Student: The target is an alpha/beta hydrolase fold-3 domain-containing protein: MASEHLPSLDFDPELSAILPLLPLPKGLTVEMLPALRQATSQATHAESTIAGRPIRHREIDIDGPNGKITLSILEKIDSTIQKNRPGFYYIHGGGRILGNRFSGLETVLEWVEKLDAVCISVEYRLAPEFQGTSAVEECYKGLEWIGEKFDQLGIDPAKLMIAGQSSGGGLAAGIALLTRDRKGPLLSAQLLMCPQLDDQNNTVSSRQFLHRGIWNGKDNALGWQCVLGGSNEVSPYLSPSRATDLTGLPPAYIDVGSAEVFRDEDVKYATRLWESGVQTELHVWSGGYHVFDMMAPSSELARKAIAARTAWVVKLLS

The starting design is a 65-residue minibinder: DKIPYFTEDEQKKIKKVFGELFDKLSKGPLSDEEIKEEIRVSVGIDDVDAIYYLFKLFMAYVAVF

Folding the sequences together gives this model.
Amino acid sequence: MASEHLPSLDFDPELSAILPLLPLPKGLTVEMLPALRQATSQATHAESTIAGRPIRHREIDIDGPNGKITLSILEKIDSTIQKNRPGFYYIHGGGRILGNRFSGLETVLEWVEKLDAVCISVEYRLAPEFQGTSAVEECYKGLEWIGEKFDQLGIDPAKLMIAGQSSGGGLAAGIALLTRDRKGPLLSAQLLMCPQLDDQNNTVSSRQFLHRGIWNGKDNALGWQCVLGGSNEVSPYLSPSRATDLTGLPPAYIDVGSAEVFRDEDVKYATRLWESGVQTELHVWSGGYHVFDMMAPSSELARKAIAARTAWVVKLLS
Amino acid sequence: DKIPYFTEDEQKKIKKVFGELFDKLSKGPLSDEEIKEEIRVSVGIDDVDAIYYLFKLFMAYVAVF
């Protein structure tokens, strides 16, 4: 069915007010990536992200399949317990072609403060330079390192949550599958915020938002092309929707806007998690576009979405 | 804490200066003062701090698409 026959959905009015201000390209191209990455590195780094919060940041390098991988470790300066704390393993978004370990981290830092938790964020290599399962394998090395260092990190091994937004949510879901299958470190929960789960990019929502919103269907097609490089073989660890067995995965939280490409694939994944006996909370925020909580954090919809995530995180890690 | 409402003319000016600032940042660093001054000159309204805040949010989001 041609896309001109699909019904349209409106964006939430508060969120819609932001869009005319954004100089978004008509179509994302590979040639734009160096400029986008440089602008991101200038705007999004440890200092700008911590932004005066009482949070200590330290870095370590670990060995990975493509060379050294940097992990950032973030925790309260004045932690009262110092051990057996909740842990977050955070996987940043950016279509696997953009972003750095500080991208989107602000909400997790709120939970670091609230719960006296330890956050580890990984700097994984990006496509198209590093394609296929490269990113998920690098992130898995980070998880293995965390699993070897619980005592040194002061993390309760029963309270390690993996969290990711957008493609970072897809990577987080893939890592949950991978650690299950490799009998690696256990995850107590997976927090999947508007996750990118399906390389096929062929849902009704992907067509409804082919040209509209943030990370539209054409952007999503480019992102997957960069990651796949023309390969016809797609690992479920790269594209979690392709996994045939979701049993034994940790409890999940999935949210997504109703007005974005990822709506249908995220609802389907949540449904399949329930069918497999995995307890899952799902929110579909009416009128939300991709990453609306980050684009319009003062909006009512964003405040509700952040509050719902926070309530679930507190419940799971208390 | 409200999302500001701008006229269509203001929206066009804001979008233009955001594009110009993005292009400059893709080539080298800018100070916060340089960013605010360019906003003030290009848009010509008193809401420089609010527009600067929106620019910082936009730049943070380029990384999470």

How does it sit on the target?

Tutor: Every structure and binding effect here comes from computation, and none is an experimental finding. The binder's first helix lies along target Leu21 to Pro23 and reaches Ala35, Leu36 and Ala39. Its third helix and tail meet target Ala43, Trp215, Met294 and Met295, while its opening loop rests by target Ile18 and Ser298.

Student: Is I3Y a favourable substitution?

Tutor: It is predicted to be neutral, so the starting design remains the running best. Binder Ile3 touches target Glu14, Ile18 and Ser299. Tyrosine keeps Ile18, turns to Ala296 and Ser298, and hydrogen-bonds to the target's Met295 backbone. Binder Asp1 loses its hydrogen bond to Ser298, so gains and losses may cancel.

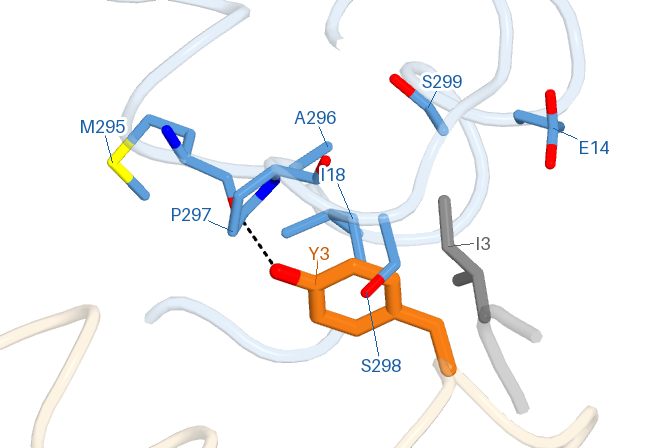
I3Y, with the old side chain gray, the new one orange and target residues, including Ile18, Met295 and Ser298, blue. Here and below, any dashes link polar atoms that lie close in one sampled model; the discussion ignores those that don't recur across predictions.

Student: Tell me if D1N+L57V compromises binding.

Tutor: No, predicted binding is intact, though the mutant isn't adopted. In the third helix, Val57 keeps leucine's contact with target Pro297 and adds Met295. Binder Asn1 only grazes target Ser298, where aspartate makes a backbone hydrogen bond.

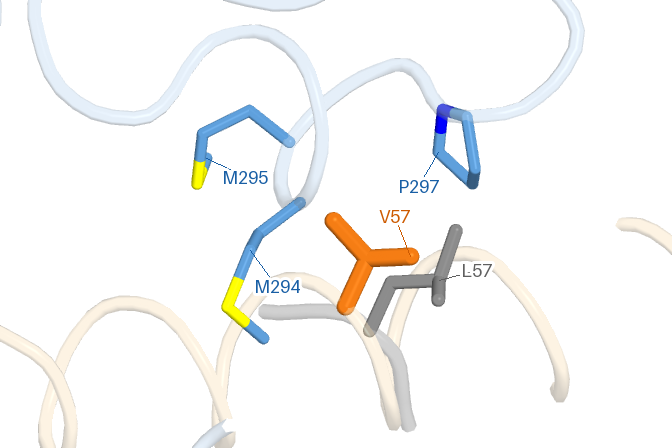
L57V beside target Met294, Met295 and Pro297.

Student: Does Y61F leave the target bound more firmly than the running best does?

Tutor: Yes, far more firmly in the model, and it is carried forward. Binder Tyr61, in the third helix, lies against target Met294 and Met295. Phenylalanine meets target Ile214, Val291 and Met295, and binder Phe58 also gains Met295. Removing the hydroxyl probably lets the ring settle among greasy side chains without the cost of burying a polar group.

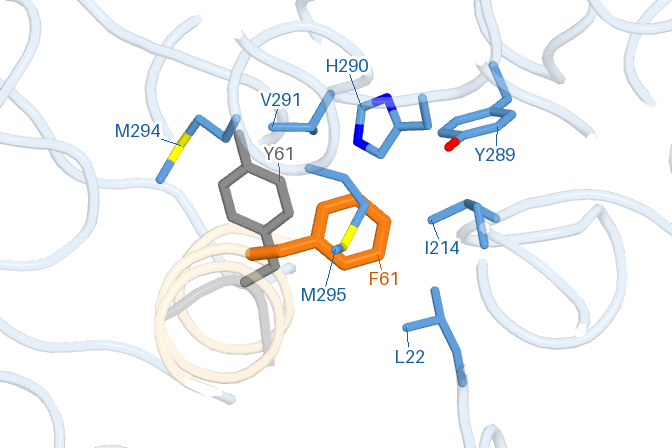
Y61F among target Ile214, Val291, Met294 and Met295.

Student: Should P4Y+Y53F be avoided?

Tutor: Yes, predicted binding drops. Binder Pro4 has no lasting contact, and tyrosine there only skims target Ala17. In the third helix, Phe53 loses tyrosine's faint touch on target Pro297. Binder Asp1 and Phe58 also let go of target Ser298 and Met295, respectively. Losing proline may loosen the opening loop, but the two effects can't be separated.

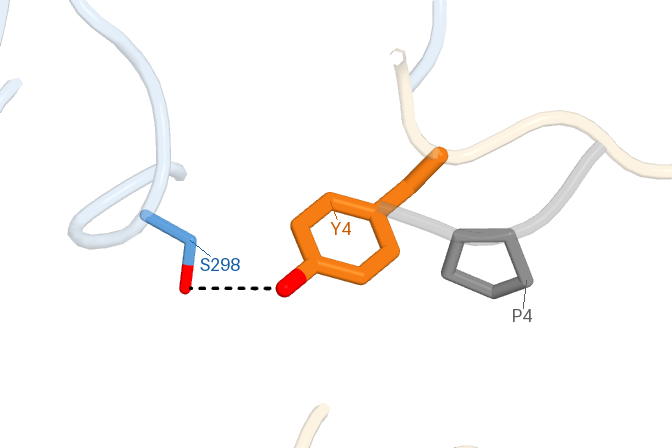
P4Y near target Ser298.

Student: Does F18Y bring about stronger binding than the running best?

Tutor: No, modelled binding weakens sharply. Binder Phe18, in the first helix, rests on target Pro23. Tyrosine keeps that and adds target Leu21, which binder Leu54 also reaches. These contacts don't explain the loss, though the hydroxyl may be costly to bury in such nonpolar surroundings.

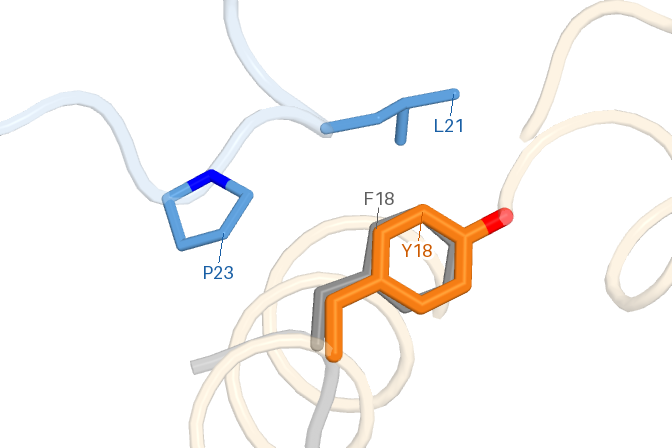
F18Y beside target Leu21 and Pro23.

Student: Would dropping V64I mean missing a better binder?

Tutor: No, predicted binding declines steeply. Binder Val64, ending the third helix, fits against target Ser103, Val291 and Met294 and shares a backbone hydrogen bond with Gly94. Isoleucine adds target Gly104 but loses that bond, and binder Phe58 leaves target Met295. The extra bulk may push the backbone out of place.

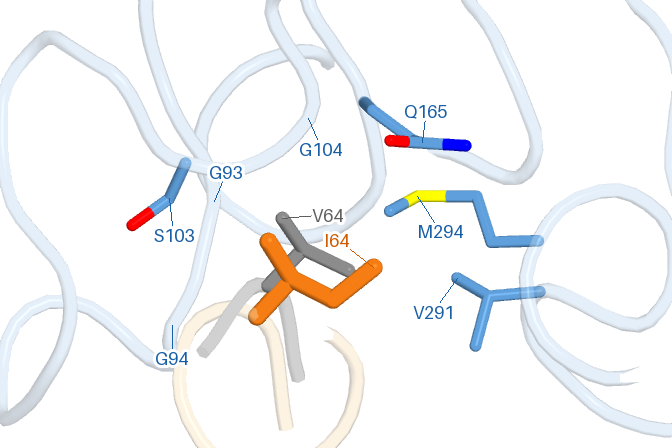
V64I among target Gly94, Ser103, Gly104, Val291 and Met294.

Student: Is E10Q+F22Q a favourable change?

Tutor: No, it is predicted to be unfavourable. Both sit in the first helix, where position 10 makes no stable contact either way. Binder Phe22 covers target Leu36 and Ala39, which glutamine merely brushes, and binder Val64 loses its bond to target Gly94. Lost hydrophobic contact is a plausible cause in this design, though neither substitution is tested alone.

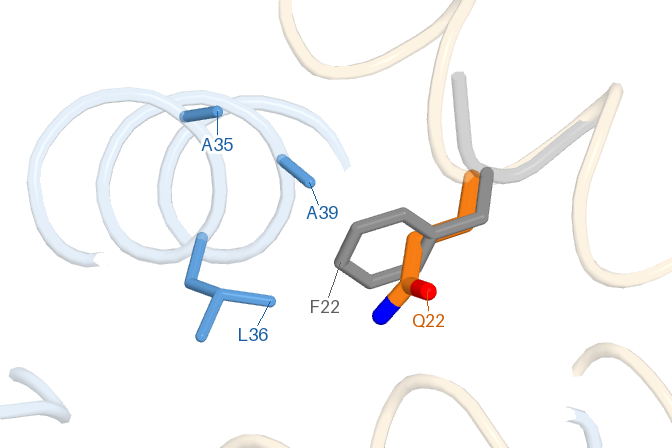
F22Q beside target Ala35, Leu36 and Ala39.

Student: Does I3Q+F61L compromise binding?

Tutor: Yes, severely, according to the prediction. Binder Gln3 gives up isoleucine's contacts with target Ile18 and Ser299. Binder Leu61 keeps target Val291 and Met295 but trades Ile214 for Met294. Binder Asp1, Phe58 and Val64 lose contacts too. A polar loop residue, a less complete fill at 61, or both could be responsible.

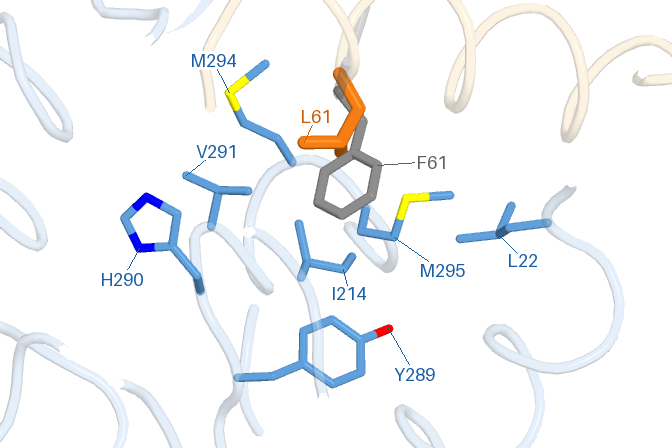
F61L among target Ile214, Val291, Met294 and Met295.

Student: Is the target held more firmly with I14S+L25A?

Tutor: No, far less firmly in the model. In the running best, first-helix Ile14 and Leu25 lean on target Leu21 and Ala39, respectively. The mutant can't be placed reliably, so its contacts are unknown. Shrinking both hydrophobic side chains might undermine the interface or the binder's own fold.

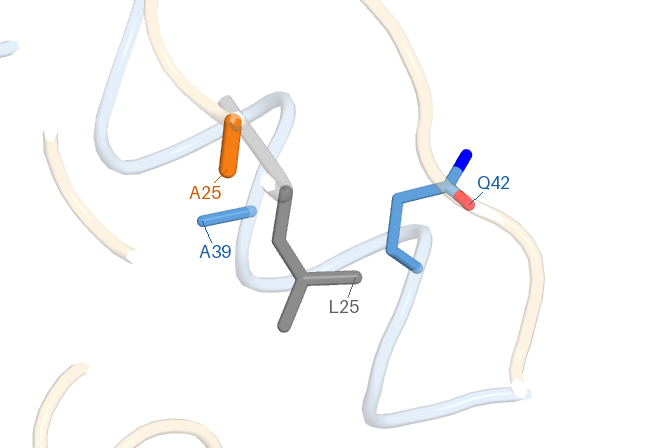
L25A near target Ala39 and Gln42.

Student: Should V48P+M59K be avoided?

Tutor: No, it greatly boosts predicted binding and becomes the running best. In the third helix, position 48 has no steady contact before or after. Binder Met59 touches target Ala39, Thr40 and Ala43, while lysine keeps only Ala43.

The binder shifts, however. Its Phe18 gains target Leu22, its Leu25 gains Gln42, its Leu57 leaves Pro297 and gains Ile18, and its Phe58 releases Leu22 and Pro23. Proline restricts the backbone and might favour this new seating, but the pair doesn't reveal which substitution matters.

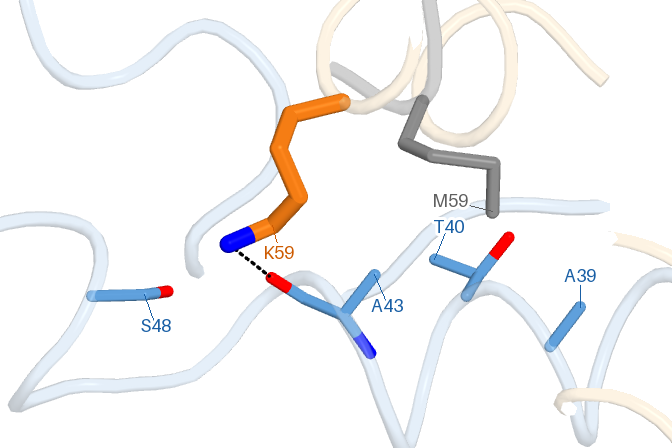
M59K beside target Ala39, Thr40 and Ala43.

Student: Does S42N give stronger binding?

Tutor: No, computed binding roughly matches the running best, which stays. Binder position 42, in the second helix, doesn't engage the target as serine or asparagine. Binder Phe18 loses target Leu22 at no evident cost.

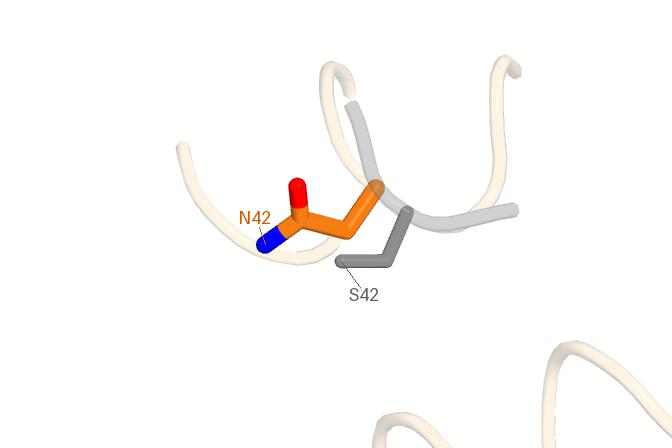
S42N, with no target residue close enough to draw.

Student: If I set K15R+L57S aside, would I miss a better binder?

Tutor: No, binding is expected to decline. First-helix Lys15 spans target Leu21, Leu22 and Pro23, whereas arginine keeps only Leu21. Binder Leu57 covers target Ile18, Leu21 and Leu22; serine keeps Ile18 and hydrogen-bonds to the target's Met295 backbone. That bond and some new contacts elsewhere apparently can't repay the thinner coverage of this hydrophobic stretch.

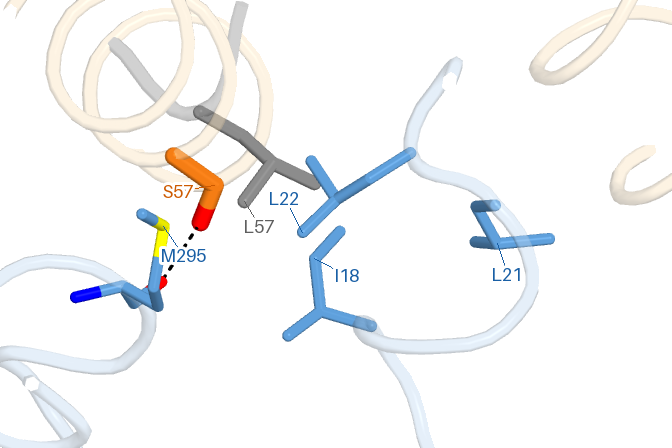
L57S among target Ile18, Leu21, Leu22 and Met295.

Student: Would D1N+L25Y be favourable?

Tutor: It is predicted to be neither favourable nor harmful, and isn't kept. Binder Asn1 retains the backbone bond to target Ser298. Binder Tyr25 keeps leucine's contacts with target Ala39 and Gln42, adds Ala43 and hydrogen-bonds to Gln42, while binder Pro29 loses Gln42. The new bonds may do little more than replace bonds to water.

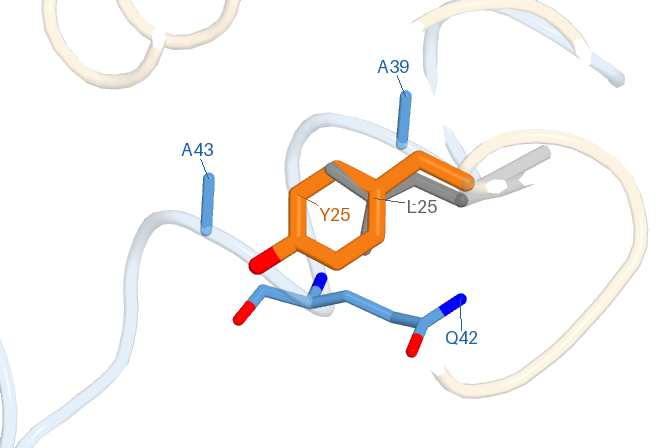
L25Y beside target Ala39, Gln42 and Ala43.

Student: Tell me if F22Q+Y53F compromises binding.

Tutor: It doesn't; it strengthens predicted binding and becomes the running best. Binder Gln22 only grazes target Pro23, Leu36 and Ala39, giving up phenylalanine's hold on the latter two. Binder Phe53 settles onto target Ile18, which tyrosine hardly reaches. Binder Leu57 gains target Met295, and binder Ala63 gains target Thr44 and a backbone bond to Ser103, although binder Phe18 and Val64 shed contacts.

Both substitutions appear earlier in losing mutants, with different partners and before the shift. The new seating may let Phe53 exploit nonpolar Ile18, but neither substitution earns the credit alone.

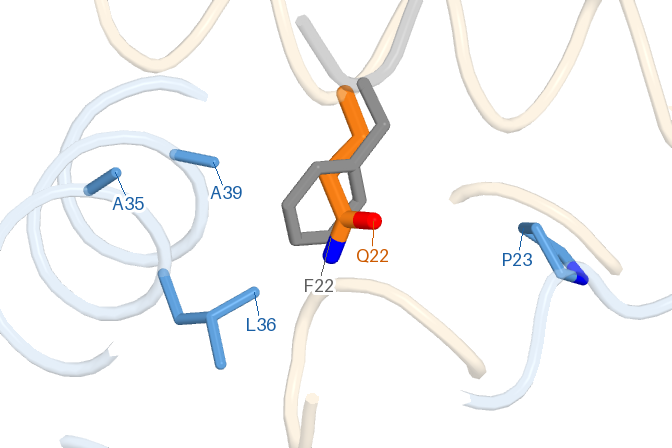
F22Q near target Pro23, Leu36 and Ala39.

Student: Does A63G leave the target bound more firmly?

Tutor: No, about as firmly in the model, so alanine stays. Glycine loses the third helix's contact with target Thr44 but preserves the backbone bond to Ser103, suggesting that the methyl group contributes little.

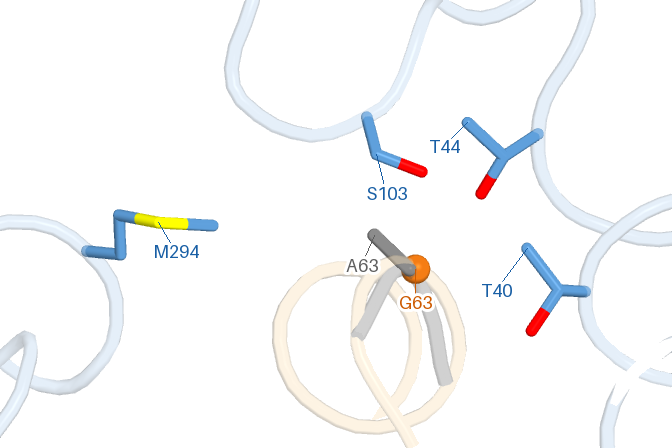
A63G near target Thr44 and Ser103.

Student: Should I avoid S42N+K59M?

Tutor: Not necessarily; it is predicted to be neutral, and the running best stands. Binder position 42 still makes no lasting contact. Met59 touches target Ala43 as lysine does, without lysine's hydrogen bond to that backbone. Lysine thus looks dispensable here, which hints that V48P matters in the earlier gain, without proving it.

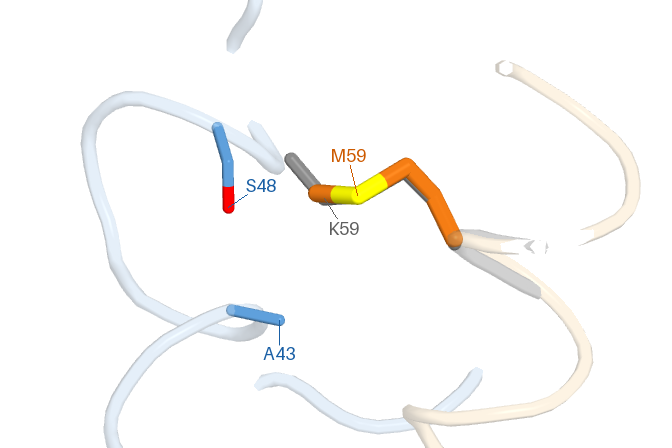
K59M beside target Ala43 and Ser48.

Student: Does D1A+F65Y bring about stronger binding?

Tutor: No, predicted binding is about level, so neither is adopted. At the binder's tail, Tyr65 keeps phenylalanine's contacts with target Leu24, Pro25 and Trp215, adding hydrogen bonds to Asp219 and the Trp215 backbone. Binder Ala1 loses the backbone bond to target Ser298. The effects may offset each other, or both may be small.

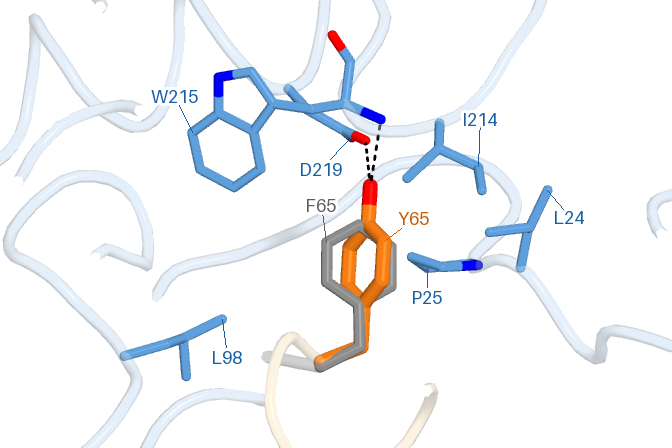
F65Y among target Leu24, Pro25, Trp215 and Asp219.

Student: Which design is best overall?

Tutor: The one carrying F22Q+V48P+Y53F+M59K+Y61F, which has a confidently modelled interface and is predicted to bind far better than the start: DKIPYFTEDEQKKIKKVFGELQDKLSKGPLSDEEIKEEIRVSVGIDDPDAIYFLFKLFKAFVAVF

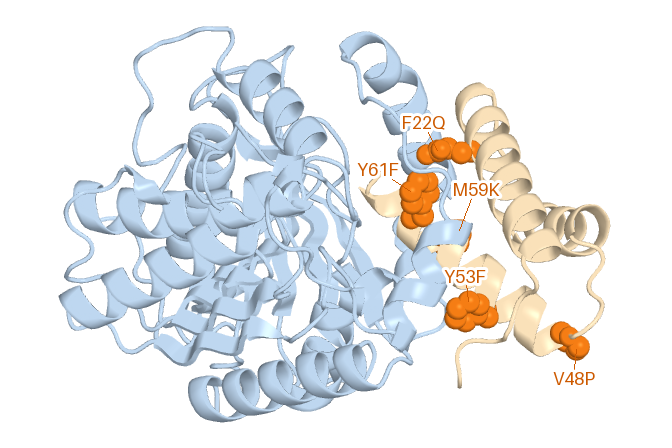
The whole final complex, with the target pale blue, the binder pale orange and side chains that differ from the start as orange spheres.

Student: What does this target want from a binder?

Tutor: The predictions favour hydrophobic coverage of the target from Ile18 to Pro25. Binder Phe53 and Leu57 cover Ile18, while binder Ile14, Phe18 and the long chain of Lys15 line Leu21 to Pro23. Binder Phe61 ends up against target Leu22, Pro23 and Leu24, and phenylalanine over tyrosine there is the clearest single gain, though it arises in the earlier seating.

Elsewhere, they favour leucine or tyrosine at binder position 25 against target Ala39 and Gln42, compact valine at 64 against Met294, and an aromatic ring at 65 against Trp215. Binder Pro48 accompanies the improved seating, with either lysine or methionine workable at 59. Binder positions 1, 42 and 63 tolerate the changes tried.

They disfavour a ring hydroxyl at binder position 18 or 61 and extra bulk at 64. Mutants that shrink the hydrophobic residues at 14 and 25, or put polar ones at 3 or 57, also lose, although that evidence comes from paired substitutions. Extra hydrogen bonds don't reliably improve predicted binding; well-fitted nonpolar side chains appear to matter more.